# Fitting a minibinder against the edge of a universal stress protein

A tryptophan, the only one at this site, sits in a β-strand of a universal stress protein from Hamadaea, on a surface of strands and helices dotted with charges. That protein is our target, and the binder is an 82-residue minibinder. All structures and outcomes here come from computation; none was measured in an experiment.

Target sequence: MTERLRVILGVHDSLSGLRALRRAVSEARTRAAELHAVRAWMPTAGGYYAPTVRIWESELDAAAKAEIRHAFDTAMGGLPRDVDLRLVTVQALPGPALVEYAYRDDDLLVVGVGRPGRLARLAGRGGTSKYCLNRALCPVLMVPPDRFATECTRLSARDLTRSLGAA

Starting binder: MFESDEVEITIFFLGGRTYAIFKKDGKYRVYSVSRDKKGKRVFHNPFNPSPKQPPKYDEDNLLGEAENFEEAMKKLEELAKQ

Predicted starting complex, target first:
């Protein structure tokens, strides 16, 4: 049996990826494809198997899924009801998670392009789009942020510096 | 609150194996890597499958069902010890 086409969306930057998310939904609609929204997470301790570590992994996974839902809420007011949607979270670094998940040559991998910060580069997050470009086994659609998202990112950075608020 | 429309998937490694937890309609299903005819573990990593042997998440690899993520993890750990 022929499997359905897939559009694989990387959800790794909340503001810089909004245009990529909207484009991925549009591509899934046009192709009558499944939409797989993928977000990676890593445990800080790595490899430890104590029950306490398992509890934190559950919370990390739930937080990653909440970030996917938040991205859809921000980008388009909620999850699209007309698309066969899969919310996928992966215990891995973002680049490897995306490239390995998008294993079919008829997949379409959609990623947002943003400026990597010095902190993001140290954590390996700033290189997700570059990793996908160099390693993907399928076509990669790289979507830059729109002008409004760029302006909001600049304002948010100033606000965050002032407030230190992480909720 | 009961919400049920989309499939949620979690992929992780435990004890050198790849597992997937599927959530739909409030129910969790745990799946594992397949075994070959000799009973040897065949690592079907959904991230790096053979083009001729795509990843499979079917009833033959169903390890169990659970009502929440933590229960699913406990069932997985118990079954992995057997």
């Amino acid at each position: 049996m022929t499997e359905r086409l897939r559009v694989i969306l990387g959800v790794h930057d909340s503001l810089s990826g909004l245009r990529a998310l909207r484009r991925a939904v549009s591509e899934a609609r046009t192709r009558a494809a499944e939409l797989h929204a993928v977000r990676a997470w890593m445990p800080t301790a790595g490899g430890y198997y104590a029950p306490t570590v398992r509890i934190w992994e559950s919370e990390l996974d739930a937080a990653a899924k909440a970030e996917i839902r938040h991205a859809f809420d921000t980008a388009m007011g909620g999850l699209p009801r007309d698309v066969d949607l899969r919310l996928v979270t992966v215990q891995a670094l973002p680049g490897p998670a995306l490239v390995e998940y998008a294993y079919r040559d008829d997949d379409l991998l959609v990623v947002g392009v943003g400026r990597p910060g010095r902190l993001a580069r140290l954590a390996g997050r700033g290189g997700t789009s570059k990793y996908c470009l160099n390693r993907a086994l399928c076509p990669v659609l790289m979507v830059p942020p729109d002008r409004f998202a760029t302006e909001c990112t600049r304002l948010s950075a100033r606000d965050l510096t002032r407030s230190l608020g992480a909720a | 609150m009961f919400e049920s429309d989309e499939v949620e998937i979690t992929i992780f490694f435990l004890g050198g194996r790849t597992y997937a937890i599927f959530k739909k309609d409030g129910k969790y299903r745990v799946y594992s890597v397949s075994r070959d005819k000799k009973g040897k573990r065949v690592f079907h990593n959904p991230f790096n499958p053979s083009p001729k042997q795509p990843p499979k998440y079917d009833e033959d690899n169903l390890l169990g069902e659970a009502e929440n993520f933590e229960e699913a993890m406990k069932k997985l750990e118990e079954l992995a010890k057997q």

At the start, the binder's first strand pairs backbone to backbone with the target from Leu87 to Gln91, while its second helix leans on the target helix carrying Arg54, Ser58 and Asp61. A script picks the mutations, all in the binder. Each mutant is built on the best design so far and compared with it.

## Glu8Gln and Glu70Gln

Are Glu8Gln and Glu70Gln expected to increase affinity? No, a large decrease is expected. Binder Glu8, in the first strand, rests against target Lys65 and Leu87 and forms a salt bridge with Arg69, while helix residue Glu70 only grazes the target. The mutant has no reliable placement. Losing the salt bridge is a plausible cause, though the pair cannot be separated. Both are dropped.

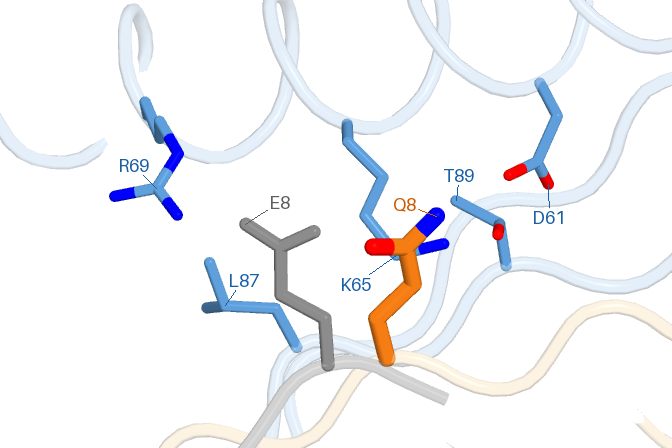
Glu8Gln overlaid on the earlier pose near target Lys65, Arg69 and Leu87, with the old side chain gray, the new one orange and target residues blue. In every panel, a dashed line is a polar contact in that particular model; a bond that most other predictions lack is treated as absent in the text.

## Lys40Arg

Does Lys40Arg compromise binding? No, predicted binding is intact. Neither side chain at this loop position keeps a lasting hold on the target. Elsewhere, binder Phe13 gains a backbone hydrogen bond to target Gln91, without evident benefit. Lysine stays.

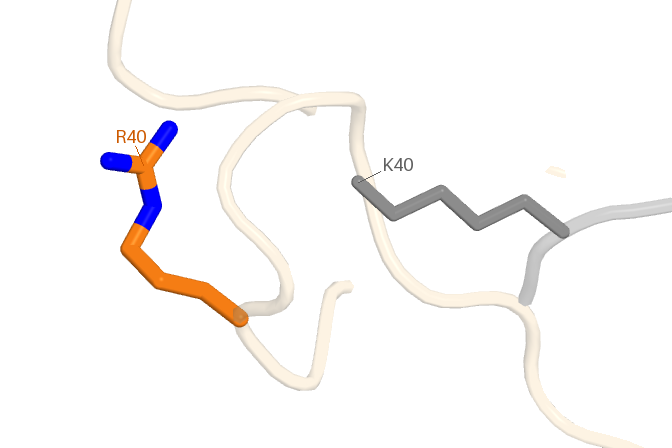
Lys40Arg, with no target residue near enough to draw.

## Ile11Asn and Glu70Asn

Does binding survive Ile11Asn and Glu70Asn intact? No, it is predicted to weaken sharply. Binder Ile11 pairs its backbone with target Thr89 and Gln91 and lays its side chain on Val90 and Tyr101. With both asparagines, no convincing complex emerges. A polar amide probably suits that greasy patch poorly, although the change at peripheral Glu70 may contribute. Neither is kept.

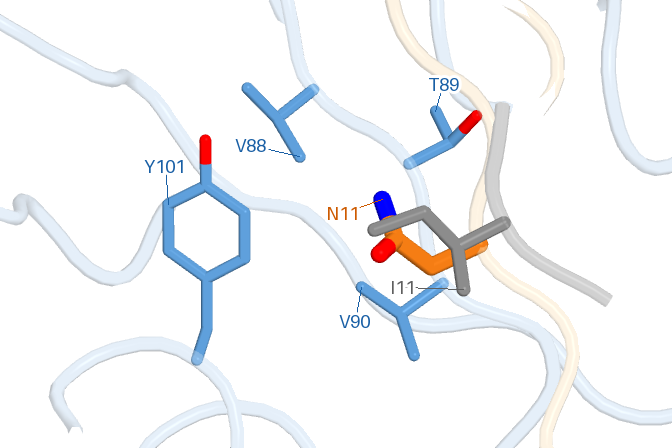
Ile11Asn near target Val90 and Tyr101.

## Asn45Asp and Leu79Ile

Do Asn45Asp and Leu79Ile leave the target more firmly bound? Yes, more firmly in the prediction. Binder Asn45, in a loop, only brushes target Glu100. In a shifted pose, Asp45 forms a salt bridge with target Arg86, despite the like charge of target Glu34 nearby. Binder helix position 79 has no stable contact before or after, so the bridge is the likelier explanation, though it is not tested alone. Both mutations carry forward.

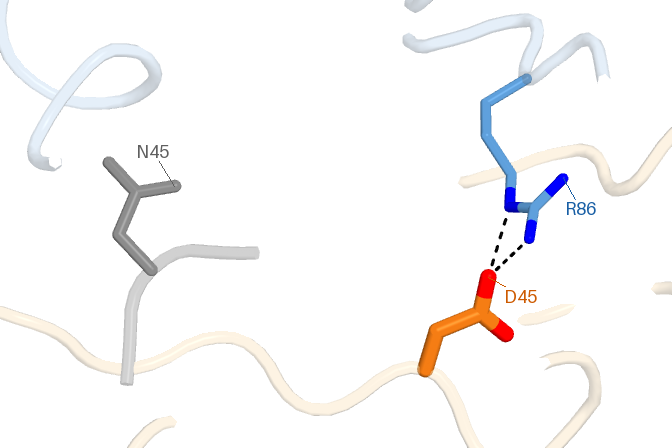
Asn45Asp beside target Arg86.

## Ile9Lys

Is Ile9Lys expected to raise affinity? No, a steep fall is expected. Binder Ile9 lies in the middle of the paired strand, its backbone bonded to target Lys65, Leu87 and Thr89 and its side chain against Arg86 and Val88. Lysine leaves the pose uncertain, perhaps because it puts a flexible positive group beside an arginine and a nonpolar valine. Isoleucine stays.

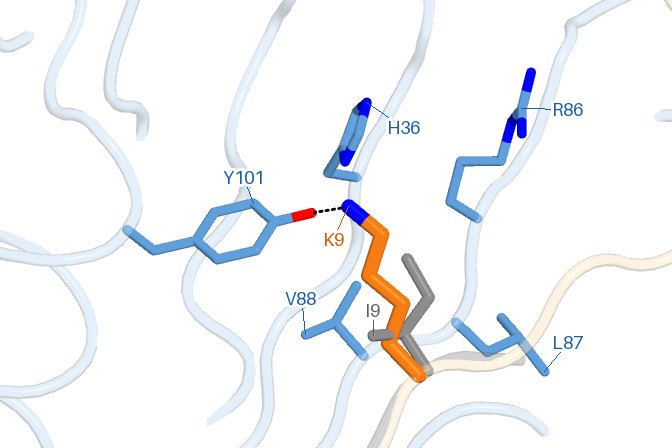
Ile9Lys near target Arg86, Val88 and Tyr101.

## Val7Asp

Does Val7Asp compromise binding? No, modelled binding is about the same. Like valine, aspartate at this position just before the strand touches target Arg86 and pairs with the backbone of Leu87. The pose shifts: the bond to target Leu85 goes, target Asp84 brings a like charge close, and binder Ile9 leaves Arg86, while binder Asn48 gains a hydrogen bond to the backbone of target Arg4. These changes may offset one another. Valine stays.

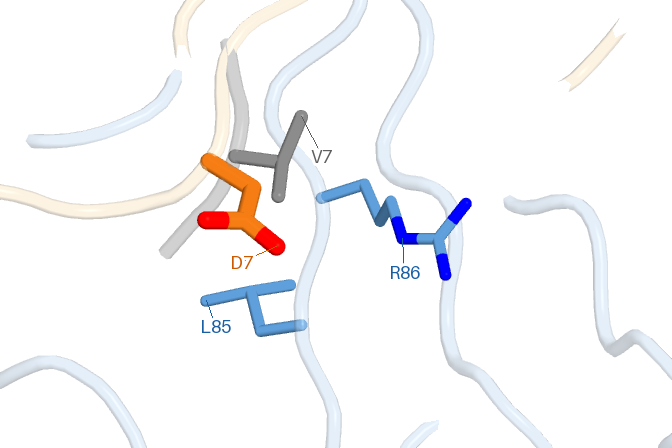
Val7Asp beside target Leu85 and Arg86.

## Ile9Asn and Phe13Asn

Does binding survive Ile9Asn and Phe13Asn? No, the prediction is far weaker. Binder Ile9 covers target Val88, and Phe13, further along the strand, covers Val90 and Gln91. The mutant finds no dependable pose. Asparagine offers little nonpolar surface and is a poor strand former, so either mutation could be responsible. Both are discarded.

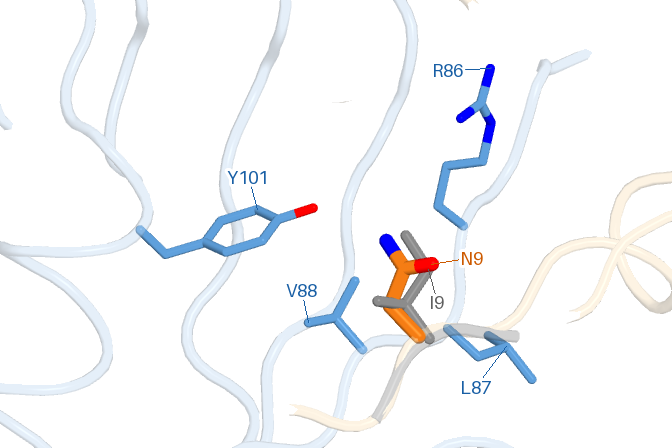
Ile9Asn near target Arg86 and Val88.

## Glu8Val

Does Glu8Val leave the target more firmly held? No, much less firmly by prediction. Valine still touches target Lys65 and Leu87 but cannot form the salt bridge with Arg69. The pose moves, and binder Glu6 and Val7 lose contacts around target Leu85. Since valine favors strands, the missing charge looks like the problem. Glutamate stays.

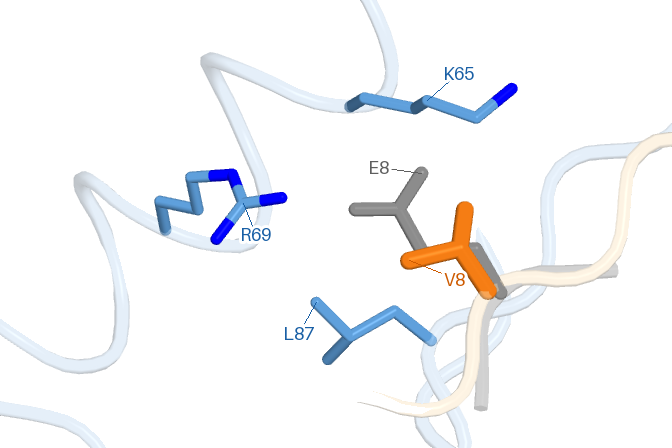
Glu8Val near target Lys65, Arg69 and Leu87.

## Asp5Lys and Lys40Asn

Are Asp5Lys and Lys40Asn expected to increase affinity? No real change is expected. Binder loop position 5 stays clear of the target with either charge. Lys40 now skims target Tyr103, and asparagine merely skims Tyr103 and Leu137, so little is won or lost. Neither is adopted.

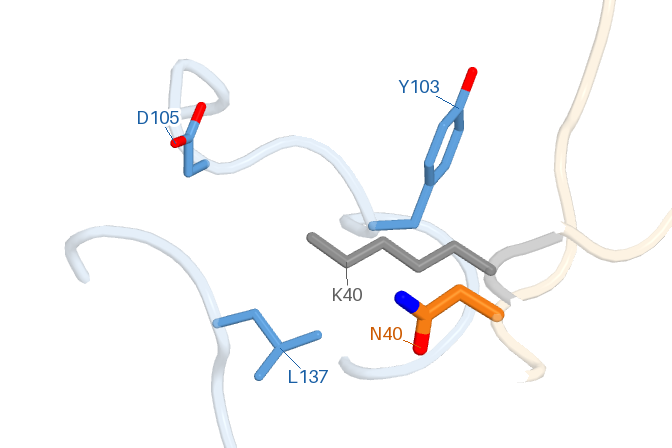
Lys40Asn near target Tyr103, Asp105 and Leu137.

## Phe13Leu and Leu14Glu

Do Phe13Leu and Leu14Glu compromise binding? No, computed binding holds level. Binder Leu13 keeps phenylalanine's contact with target Val90, reaches Ala92 and Glu100, and pairs with the backbone of Gln91. Position 14, previously unengaged, now meets Gln91 and Ala92. Binder Arg17 gains a salt bridge with target Glu57 but approaches the like-charged Arg54, and binder Val7 loses its bond to target Leu85. The added contacts bring no net gain, and neither mutation is kept.

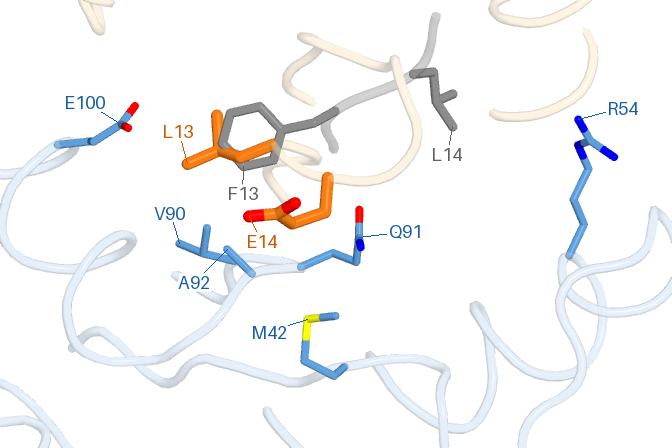
Phe13Leu and Leu14Glu near target Val90, Gln91, Ala92 and Glu100.

## Ile9Tyr

Does binding survive Ile9Tyr intact? No, it is predicted to weaken greatly. Tyrosine keeps the backbone bonds and the contact with target Val88, losing only the packing on Arg86. That hardly explains so large a drop. Taken with the lysine and asparagine mutants, it suggests that this spot prefers a compact, branched, nonpolar side chain. Ile9 stays.

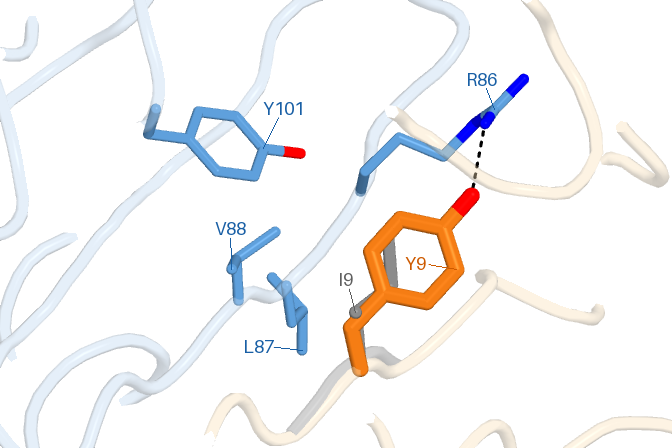
Ile9Tyr near target Arg86, Val88 and Tyr101.

## Glu6Gln and Ile11Leu

Do Glu6Gln and Ile11Leu give a firmer hold? No, the modelled hold is about as firm. Binder Gln6 gives up glutamate's salt bridge with target Arg69 but hydrogen-bonds to the backbone of Leu85 and adds packing on target Leu79. Binder Leu11 reproduces isoleucine's contacts, including target Val90 and Tyr101. The pose shifts, trimming contacts at binder Val7 and Ile9 while moving Asp45 away from target Glu34. The bridge from position 6 appears replaceable, but neither mutation is retained.

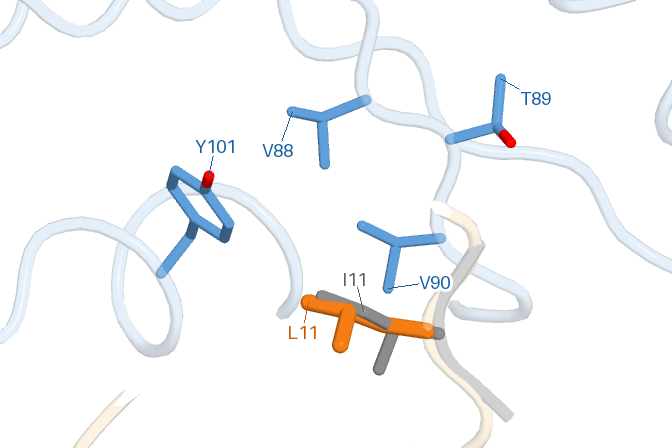
Ile11Leu beside target Val90 and Tyr101.

## Lys40Arg and Arg41Pro

Are Lys40Arg and Arg41Pro expected to increase affinity? Yes, an increase is expected. Where binder Lys40 hardly reaches target Tyr103, Arg40 hydrogen-bonds to its backbone, forms a salt bridge with Asp105 and rests on Leu137. Binder Pro41 trades arginine's salt bridge with target Glu100 for simple packing.

Lys40Arg alone made no difference in an earlier design. Proline may stiffen the loop so that the arginine can engage, or the intervening pose shift may matter. Both carry forward.

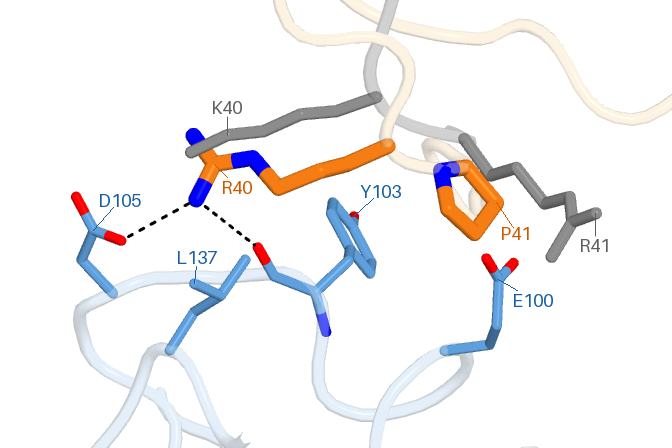
Lys40Arg and Arg41Pro near target Glu100, Tyr103, Asp105 and Leu137.

## Glu8Ala

Does Glu8Ala compromise binding? Yes, severely in the prediction. Alanine still touches target Lys65 but loses Leu87 and the Arg69 salt bridge, and binder Glu6 slips off target Leu79. Glutamine, valine and alanine all lack the negative charge, which points to that bridge as an anchor. Glu8 stays.

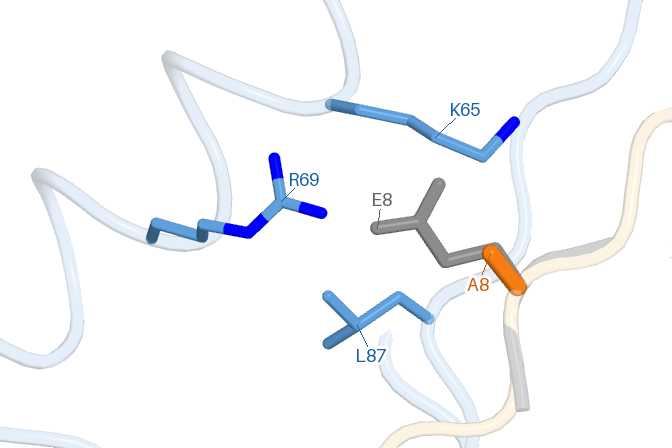
Glu8Ala near target Lys65, Arg69 and Leu87.

## Phe2His and Ile11Val

Does binding survive Phe2His and Ile11Val? Yes, it is predicted to be intact. Near the binder's N-terminus, histidine gives up phenylalanine's packing on target Val83 and Asp84 at no apparent cost. Binder Val11 keeps the strand pairing and the contacts with target Val90 and Tyr101, suggesting that nonpolar character matters more here than exact shape. Neither is adopted.

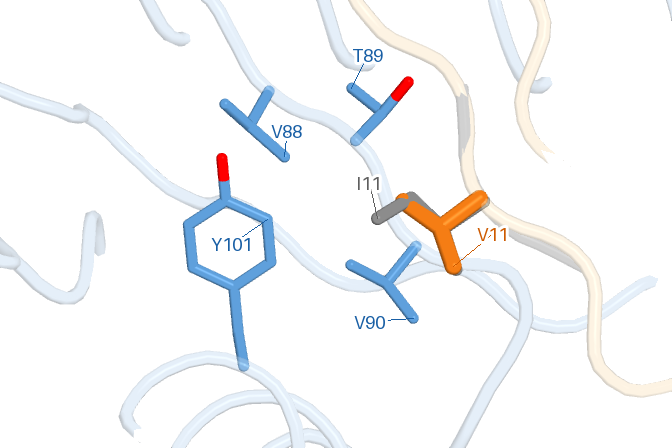
Ile11Val beside target Val90 and Tyr101.

## Met73Leu

Does Met73Leu leave the target more firmly bound? Yes, the computed hold is firmer. By now binder Met73, in the second helix, only grazes target Arg54 and Glu57. Leucine settles against Arg54 and Ser58, and binder Lys52 gains a contact with target Glu3. A branched, less flexible side chain may sit more snugly on the hydrocarbon stem of Arg54. The mutation carries forward.

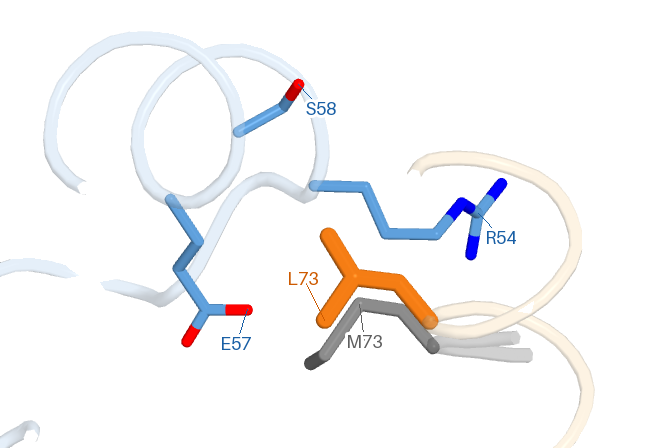
Met73Leu near target Arg54, Glu57 and Ser58.

## Leu62Tyr

Is Leu62Tyr expected to increase affinity? No, a decrease is expected. This binder loop position has no lasting target contact with either side chain. Binder Lys52 loses its contact with target Glu3, but how the distant mutation causes that is unclear. Leucine stays.

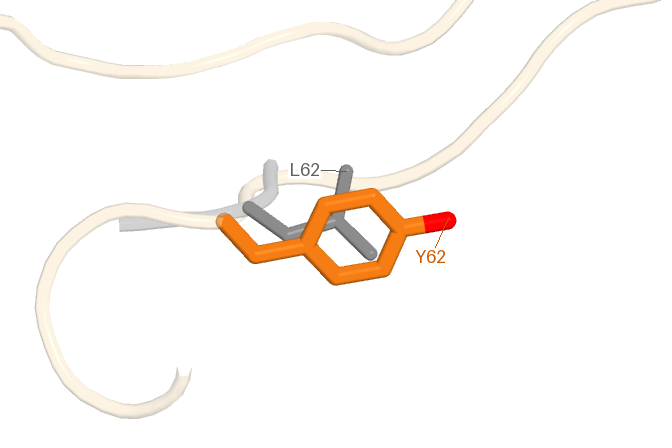
Leu62Tyr, with no target residue near enough to draw.

## The final design

The best design overall is the Met73Leu mutant, which also carries Lys40Arg, Arg41Pro, Asn45Asp and Leu79Ile. It is predicted to bind far better than the starting binder, with a confidently modelled interface.

Final binder: MFESDEVEITIFFLGGRTYAIFKKDGKYRVYSVSRDKKGRPVFHDPFNPSPKQPPKYDEDNLLGEAENFEEALKKLEEIAKQ

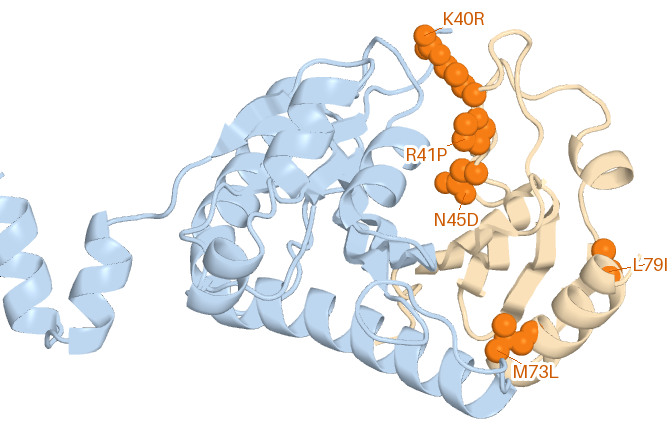
The final complex, with the target pale blue, the binder pale orange and side chains that differ from the start as orange spheres.

## What this target wants

The predictions favor a binder strand paired with the target from Leu87 to Gln91. Along it, they favor glutamate at position 8 for target Arg69, isoleucine at 9 for Arg86 and Val88, and isoleucine, leucine or valine at 11 for Val90. Position 13 accommodates phenylalanine or leucine. Binder Thr10, which hydrogen-bonds to target Asp61, Lys65 and Thr89, and Phe12, which meets the site's tryptophan, Trp41, are never varied.

Around the strand, the favored design places Asp45 against target Arg86, Arg40 (followed by Pro41) against target Tyr103 and Asp105, and Leu73 against target Arg54 and Ser58. Binder positions 2, 5, 6 and 7 look more forgiving.

The predictions argue against removing the charge at position 8, putting a charged, polar or bulky aromatic residue at 9, or placing tyrosine at 62. Asparagine at 11 or 13 is also suspect, although each appears only alongside another mutation.